# Mutating a minibinder against a beta-ketoacyl-ACP synthase III domain protein

The target is a beta-ketoacyl-[acyl-carrier-protein] synthase III C-terminal domain-containing protein from Actinomycetes, and the starting design is an 83-residue minibinder. Every structure and binding outcome here is computed, not measured.

Target sequence: MEPFAKASREKIHAVLLAGLRDADLRPGDRRLRYVLTPRLGRKVLRDAYLPAIAELTPAEVLDLGADTGHLGAGDAVANLAALHEDRLLRPGEYALVLNAGAGFTWSCLVVGAGD

Starting design: GSEIVKFGKDFTVRLMYREQADGNKHPDLAEEFQEDLYDIIKEFNENNAGTDDDKKVRKEAKKYVKKAQKAEKKFLKKVKENS

Predicted complex (target, then binder):
Amino acid sequence: MEPFAKASREKIHAVLLAGLRDADLRPGDRRLRYVLTPRLGRKVLRDAYLPAIAELTPAEVLDLGADTGHLGAGDAVANLAALHEDRLLRPGEYALVLNAGAGFTWSCLVVGAGD
Amino acid sequence: GSEIVKFGKDFTVRLMYREQADGNKHPDLAEEFQEDLYDIIKEFNENNAGTDDDKKVRKEAKKYVKKAQKAEKKFLKKVKENS
Repeated sequence: MEPFAKASREKIHAVLLAGLRDADLRPGDRRLRYVLTPRLGRKVLRDAYLPAIAELTPAEVLDLGADTGHLGAGDAVANLAALHEDRLLRPGEYALVLNAGAGFTWSCLVVGAGD
Repeated sequence: GSEIVKFGKDFTVRLMYREQADGNKHPDLAEEFQEDLYDIIKEFNENNAGTDDDKKVRKEAKKYVKKAQKAEKKFLKKVKENS
């Protein structure tokens, strides 16, 4: 396996696990309702993101980039805004917002709903 | 019907977990960029806490997307200057 392809999937897996731990959720916990991907092309999401996510959670994967395309590091802001606008989370539920940046960097935000 | 999910202090962007490529030649600059990005995202979340005004949130999101893009451009410029 090429070092970059392995590193990409490994980094995505690592940030997902850290997000689950921060939310005090084991893999598979259904309180995690959504995982929002960076607004990348379908091949990158299919080959790197979807397998890593599916290994850890049955949460619904949301690819909201069809209307915007990739917004660079701004993908996370757009995805957070969509969570609010679409009223996706209820109290006690979580989402993970995955982002990617130049450099290459991978990150994960833990998002929970309040009252 | 369902209640609107609102921003609040309990709607936590609590932690950004970060990883970098093993071959990243500028790990300190990448860390600075990720911290800048997290601050931008946190500010967006805090500024829109408690609002159910979707038009305001869309307008704010466009503004903060541009801020995030600018932080990324600043990072890339620093990388180029340090090559």

The binder's second strand pairs with the target through backbone hydrogen bonds, from R14, Y17, E19 and the loop residue A21 to target V110, C108, W106 and F104, respectively. Its two helices cover a largely nonpolar stretch from target L71 to E85. Target residues are always labelled as such; all others belong to the binder. Each round mutates the incumbent, the best design so far.

## Round 1: Y17->N and D22->N

With Y17->N and D22->N, the interface is predicted to bind no differently. Y17, on the second strand, lies against target A18, G19 and D22 and hydrogen-bonds to the last of these, while the loop residue D22 forms a salt bridge with target K11. Neither asparagine keeps a steady contact. A new backbone bond from G8 to target G112 may help compensate. The starting design remains the incumbent.

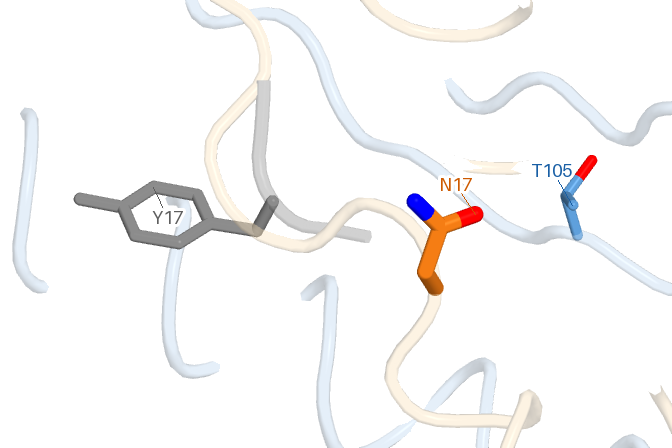
Y17->N near target T105, with the old binder laid onto the new pose, the old side chain gray, the new one orange and target residues blue. Throughout, dashed lines are the polar contacts of just the one model drawn; the discussion ignores those that don't recur across predictions.

## Round 2: I4->L and K6->R

Relative to the incumbent, predicted binding persists unchanged after I4->L and K6->R. Both are conservative swaps on the first strand, and neither position holds a steady target contact before or after. They are not kept.

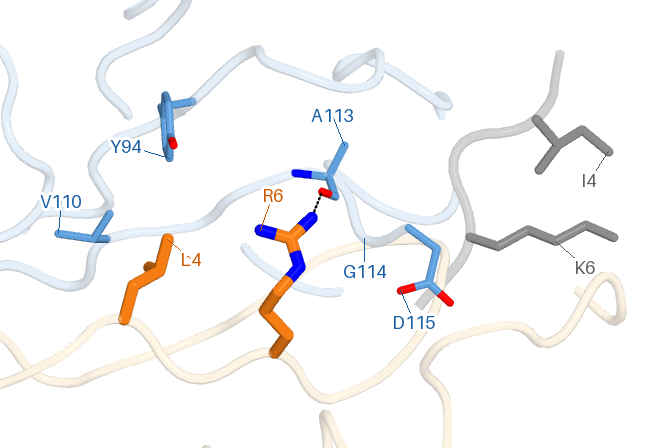
I4->L and K6->R with target Y94, V110, A113, G114 and D115, the old binder laid onto the new pose.

## Round 3: D54->R

D54->R is predicted to give an equivalent binder. On the second helix, D54 sits close to the like charge of target E85. Arginine removes that pairing and hydrogen-bonds to the backbone of target E85. The lack of benefit suggests that the repulsion costs little, and D54 stays.

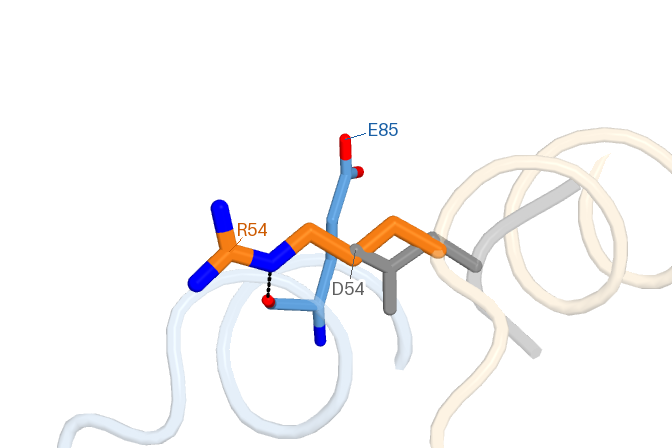
D54->R beside target E85.

## Round 4: A21->G

No effect on affinity is expected from A21->G. Glycine gives up the loop's methyl contact with target W106 but retains the backbone bond to target F104. The methyl group appears dispensable, and the incumbent stands.

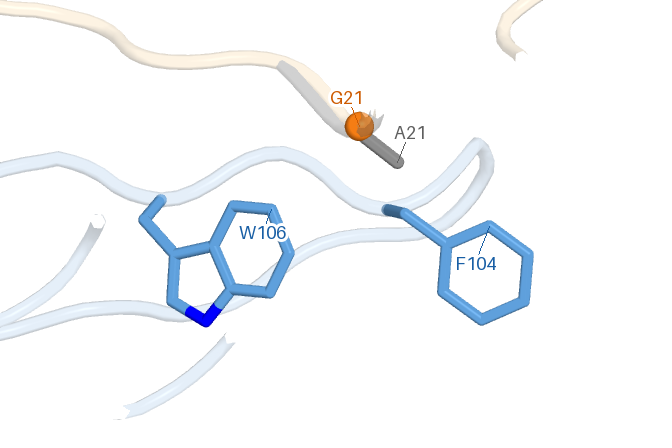
A21->G with target F104 and W106.

## Round 5: L15->K

For L15->K, the computed strength of binding holds level. This second-strand position trades a contact with target D22 for a backbone bond to target V110. The lysine forms no salt bridge, so its charge seems to go unused. It is not adopted.

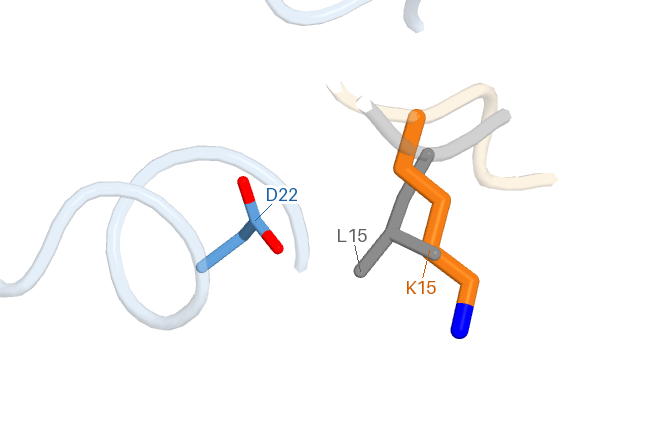
L15->K near target D22.

## Round 6: E72->F

The E72->F variant is predicted to bind far worse. From the second helix, E72 rests against target A73 and A102 and hydrogen-bonds to the backbone of both. Phenylalanine touches the same residues but cannot make those bonds. The likely lesson is that this spot needs a polar partner for the target backbone, which nonpolar bulk cannot replace. E72 stays.

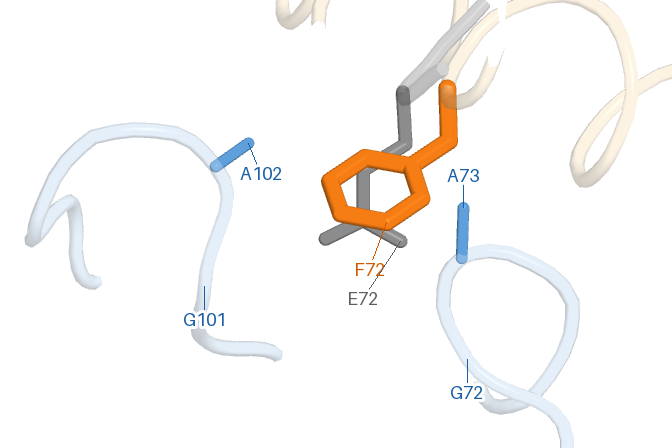
E72->F among target G72, A73, G101 and A102.

## Round 7: Y17->R and Q20->M

Modelled binding is about the same with Y17->R and Q20->M. Arginine keeps the contact with target A18 and the backbone bond to target C108, and replaces the hydrogen bond to target D22 with a salt bridge. Further along the strand, methionine preserves the backbone-mediated bond to target K11. The pair mostly reproduces existing interactions and is set aside.

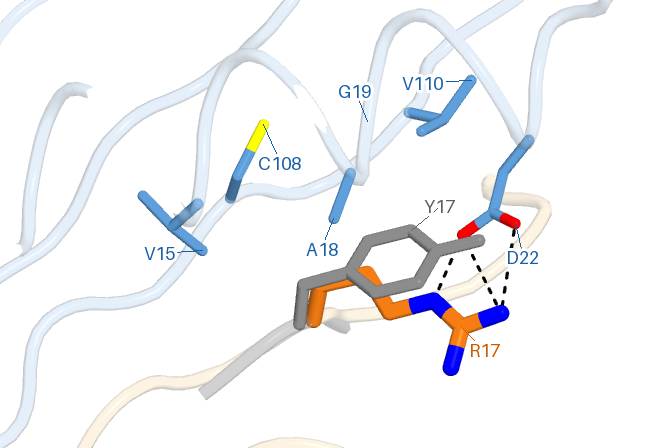
Y17->R with target V15, A18, G19, D22, C108 and V110.

## Round 8: E19->F and A30->E

Together, E19->F and A30->E make a binder predicted to match the incumbent. Phenylalanine retains strand pairing with target W106 but loses the salt bridge to target K11 and the contacts with target A14 and V15. On the first helix, A30 only grazes target T105, whereas glutamate hydrogen-bonds to it. The changes may offset each other, or both may be minor. Neither is kept.

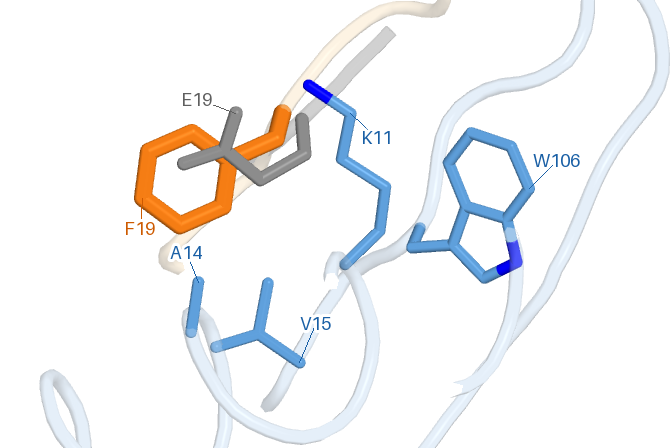
E19->F with target K11, A14, V15 and W106.

## Round 9: D22->Q and A61->V

The expected effect of D22->Q and A61->V on affinity is detrimental. Glutamine loses the salt bridge to target K11. On the second helix, A61 just brushes target V77 and A81, and valine adds only a similarly faint touch on target A78. M16 also loses contact with target S107 and L109. Round 1 gave up the same salt bridge without penalty, so the valine may be responsible, but the contacts do not settle it. Both mutations are dropped.

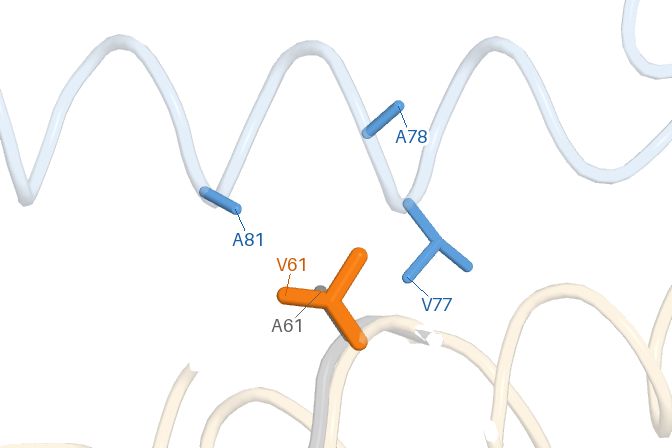
A61->V facing target V77, A78 and A81.

## Round 10: Q20->Y and V65->I

With Q20->Y and V65->I, the predicted strength of binding grows. Tyrosine keeps the backbone-mediated bond to target K11 and adds contact with target T105. On the second helix, isoleucine retains valine's contacts with target L71, G74 and V77 and extends to target A78. Its extra carbon plausibly fills this nonpolar patch more fully, although the gain cannot be assigned to either mutation alone. This variant becomes the incumbent.

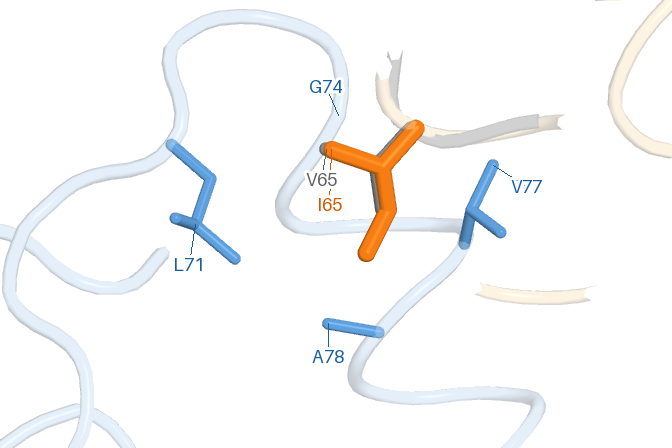
V65->I against target L71, G74, V77 and A78.

## Round 11: M16->K and E72->T

The variant with M16->K and E72->T is computed to bind far worse. On the second strand, M16 lies across target S107 and L109; lysine leaves them for a salt bridge with target D22. Threonine, shorter than glutamate, scarcely reaches target A73 and A102 and makes neither hydrogen bond to their backbones. Y17 also loses its pairing with target C108. The result echoes round 6, though the lysine may share the blame. The incumbent stands.

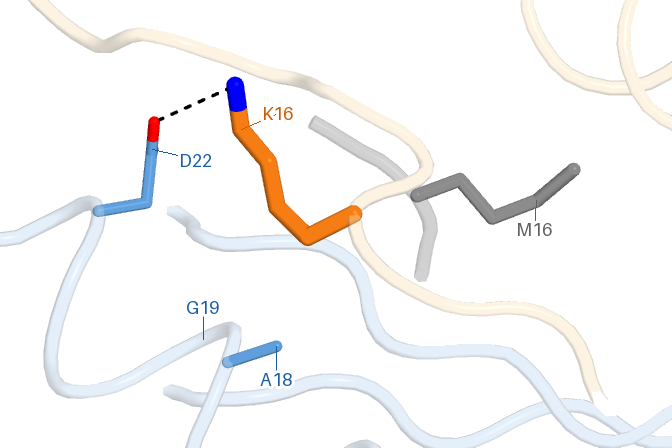
M16->K with target A18, G19 and D22, the old binder laid onto the new pose.

## Round 12: A21->Y and I65->H

Predicted binding deteriorates sharply with A21->Y and I65->H. Tyrosine gains contacts with target F4, A7 and F104, while the more polar histidine loses target V77 and A78. Nearby, Q69 and E72 lose hydrogen bonds to the backbones of target L71 and A102, respectively. Histidine may unsettle the second helix, or tyrosine may be too bulky for the loop. Neither is carried forward.

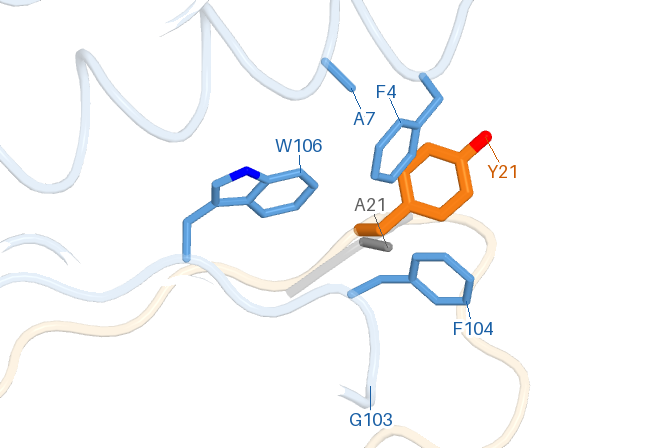
A21->Y with target F4, A7, G103, F104 and W106.

## Round 13: E19->D and I65->L

E19->D and I65->L yield a poorer predicted binder, and the pose shifts. The shorter aspartate loses the salt bridge to target K11 and the pairing with target W106, and only skims target F104. Leucine, like histidine, holds target L71 and G74 but misses target V77 and A78. This hints that isoleucine's beta-branched shape matters as well as its hydrophobicity, though the disturbed strand could also explain the decline. The pair is discarded.

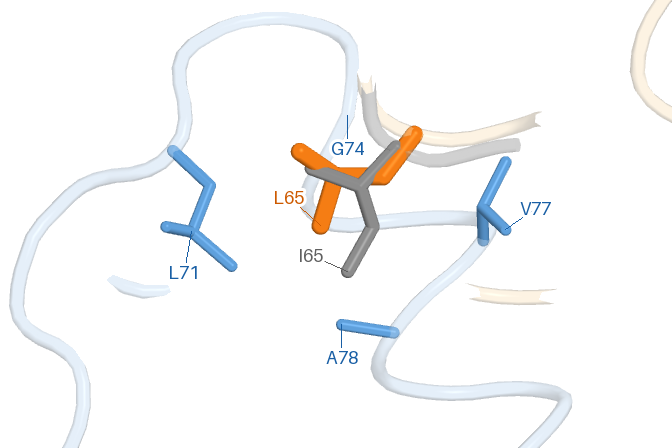
I65->L with target L71, G74, V77 and A78.

## Round 14: N45->L

N45->L is expected to benefit affinity. In the incumbent, N45 on the first helix touches target L80 and hydrogen-bonds to target H84. Leucine gives up the bond and keeps the contact with target L80. A nonpolar side chain probably suits that neighbor better and costs less to shield from water. Contacts also shift elsewhere, with R14 meeting target A23 and V110, so the gain may not be purely local. This variant becomes the incumbent.

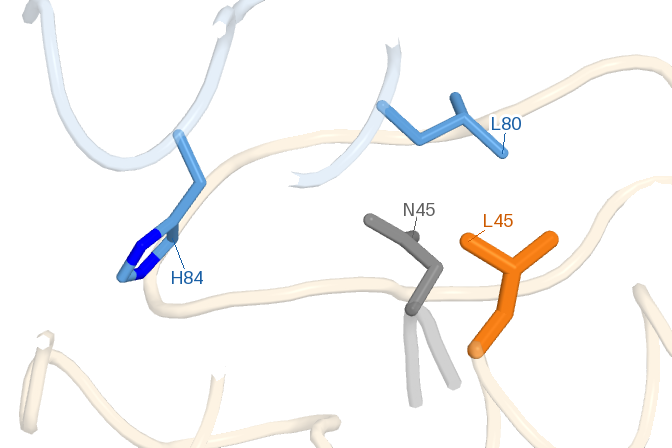
N45->L beside target L80 and H84.

## Round 15: Y17->D and A21->P

With Y17->D and A21->P, the modelled strength of binding persists. Aspartate keeps target A18 and the backbone bond to target C108, but puts a like charge near target D22. Proline still touches target F104 and W106 but, lacking an amide hydrogen, loses the backbone bond to target F104. These apparent costs do not register, which again suggests that position 17 is permissive. The incumbent is retained.

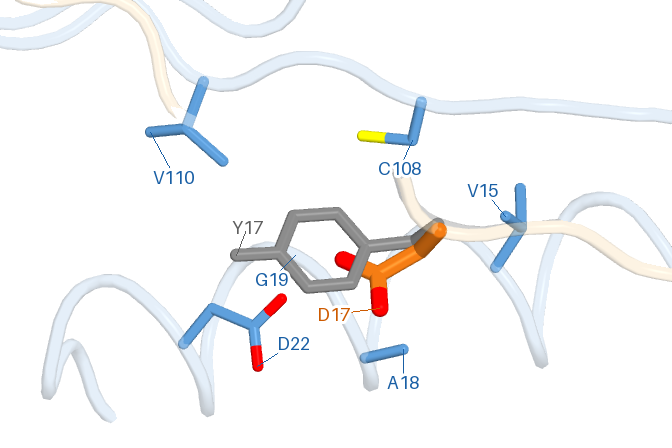
Y17->D with target V15, A18, G19, D22, C108 and V110.

## Round 16: D10->N

The D10->N variant is predicted to bind about as well as the incumbent. This loop residue already pairs with the backbone of target G114, and asparagine adds a further hydrogen bond and closer contact there. So near the target's chain end, these may be worth little. D10 stays.

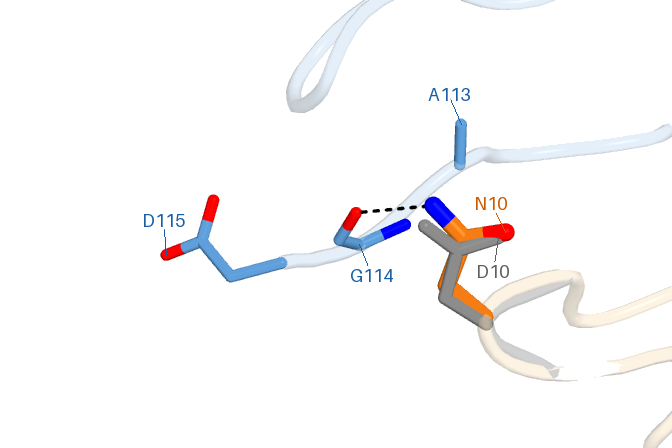
D10->N with target A113, G114 and D115.

## The resulting design

The best design is the round 14 variant, carrying Q20->Y, N45->L and V65->I. It is predicted to bind far better than the start, with a confidently modelled interface.

Final sequence: GSEIVKFGKDFTVRLMYREYADGNKHPDLAEEFQEDLYDIIKEFLENNAGTDDDKKVRKEAKKYIKKAQKAEKKFLKKVKENS

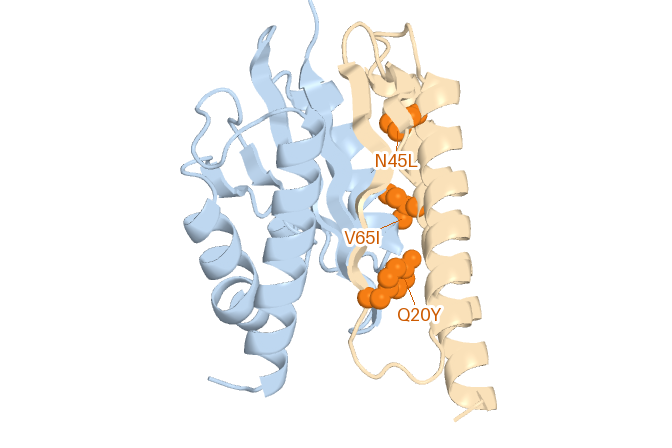
The whole final complex, with the target pale blue, the binder pale orange and side chains that differ from the start as orange spheres.

## What this target wants

The predictions favor a binder that pairs a strand with the target backbone from F104 to G112 and covers the neighboring helix with nonpolar side chains. Leucine at 45 against target L80 is the one improvement shown in isolation. Isoleucine at 65, reaching target V77 and A78, is favored together with tyrosine at 20 against target T105. Glutamate at 72 appears central, having the length and polarity to hydrogen-bond to the backbone of target A73. F7, F11 and F44 supply further nonpolar contact but are untested.

Position 17 tolerates varied side chains, position 21 accepts glycine or proline, and a positive charge at 15 or 54 brings no predicted gain. The clearest thing to avoid is replacing E72 with an aromatic or short side chain. Histidine or leucine at 65, tyrosine at 21, lysine at 16, aspartate at 19, and valine at 61 with glutamine at 22 are also suspect, though each is seen only in a double mutant.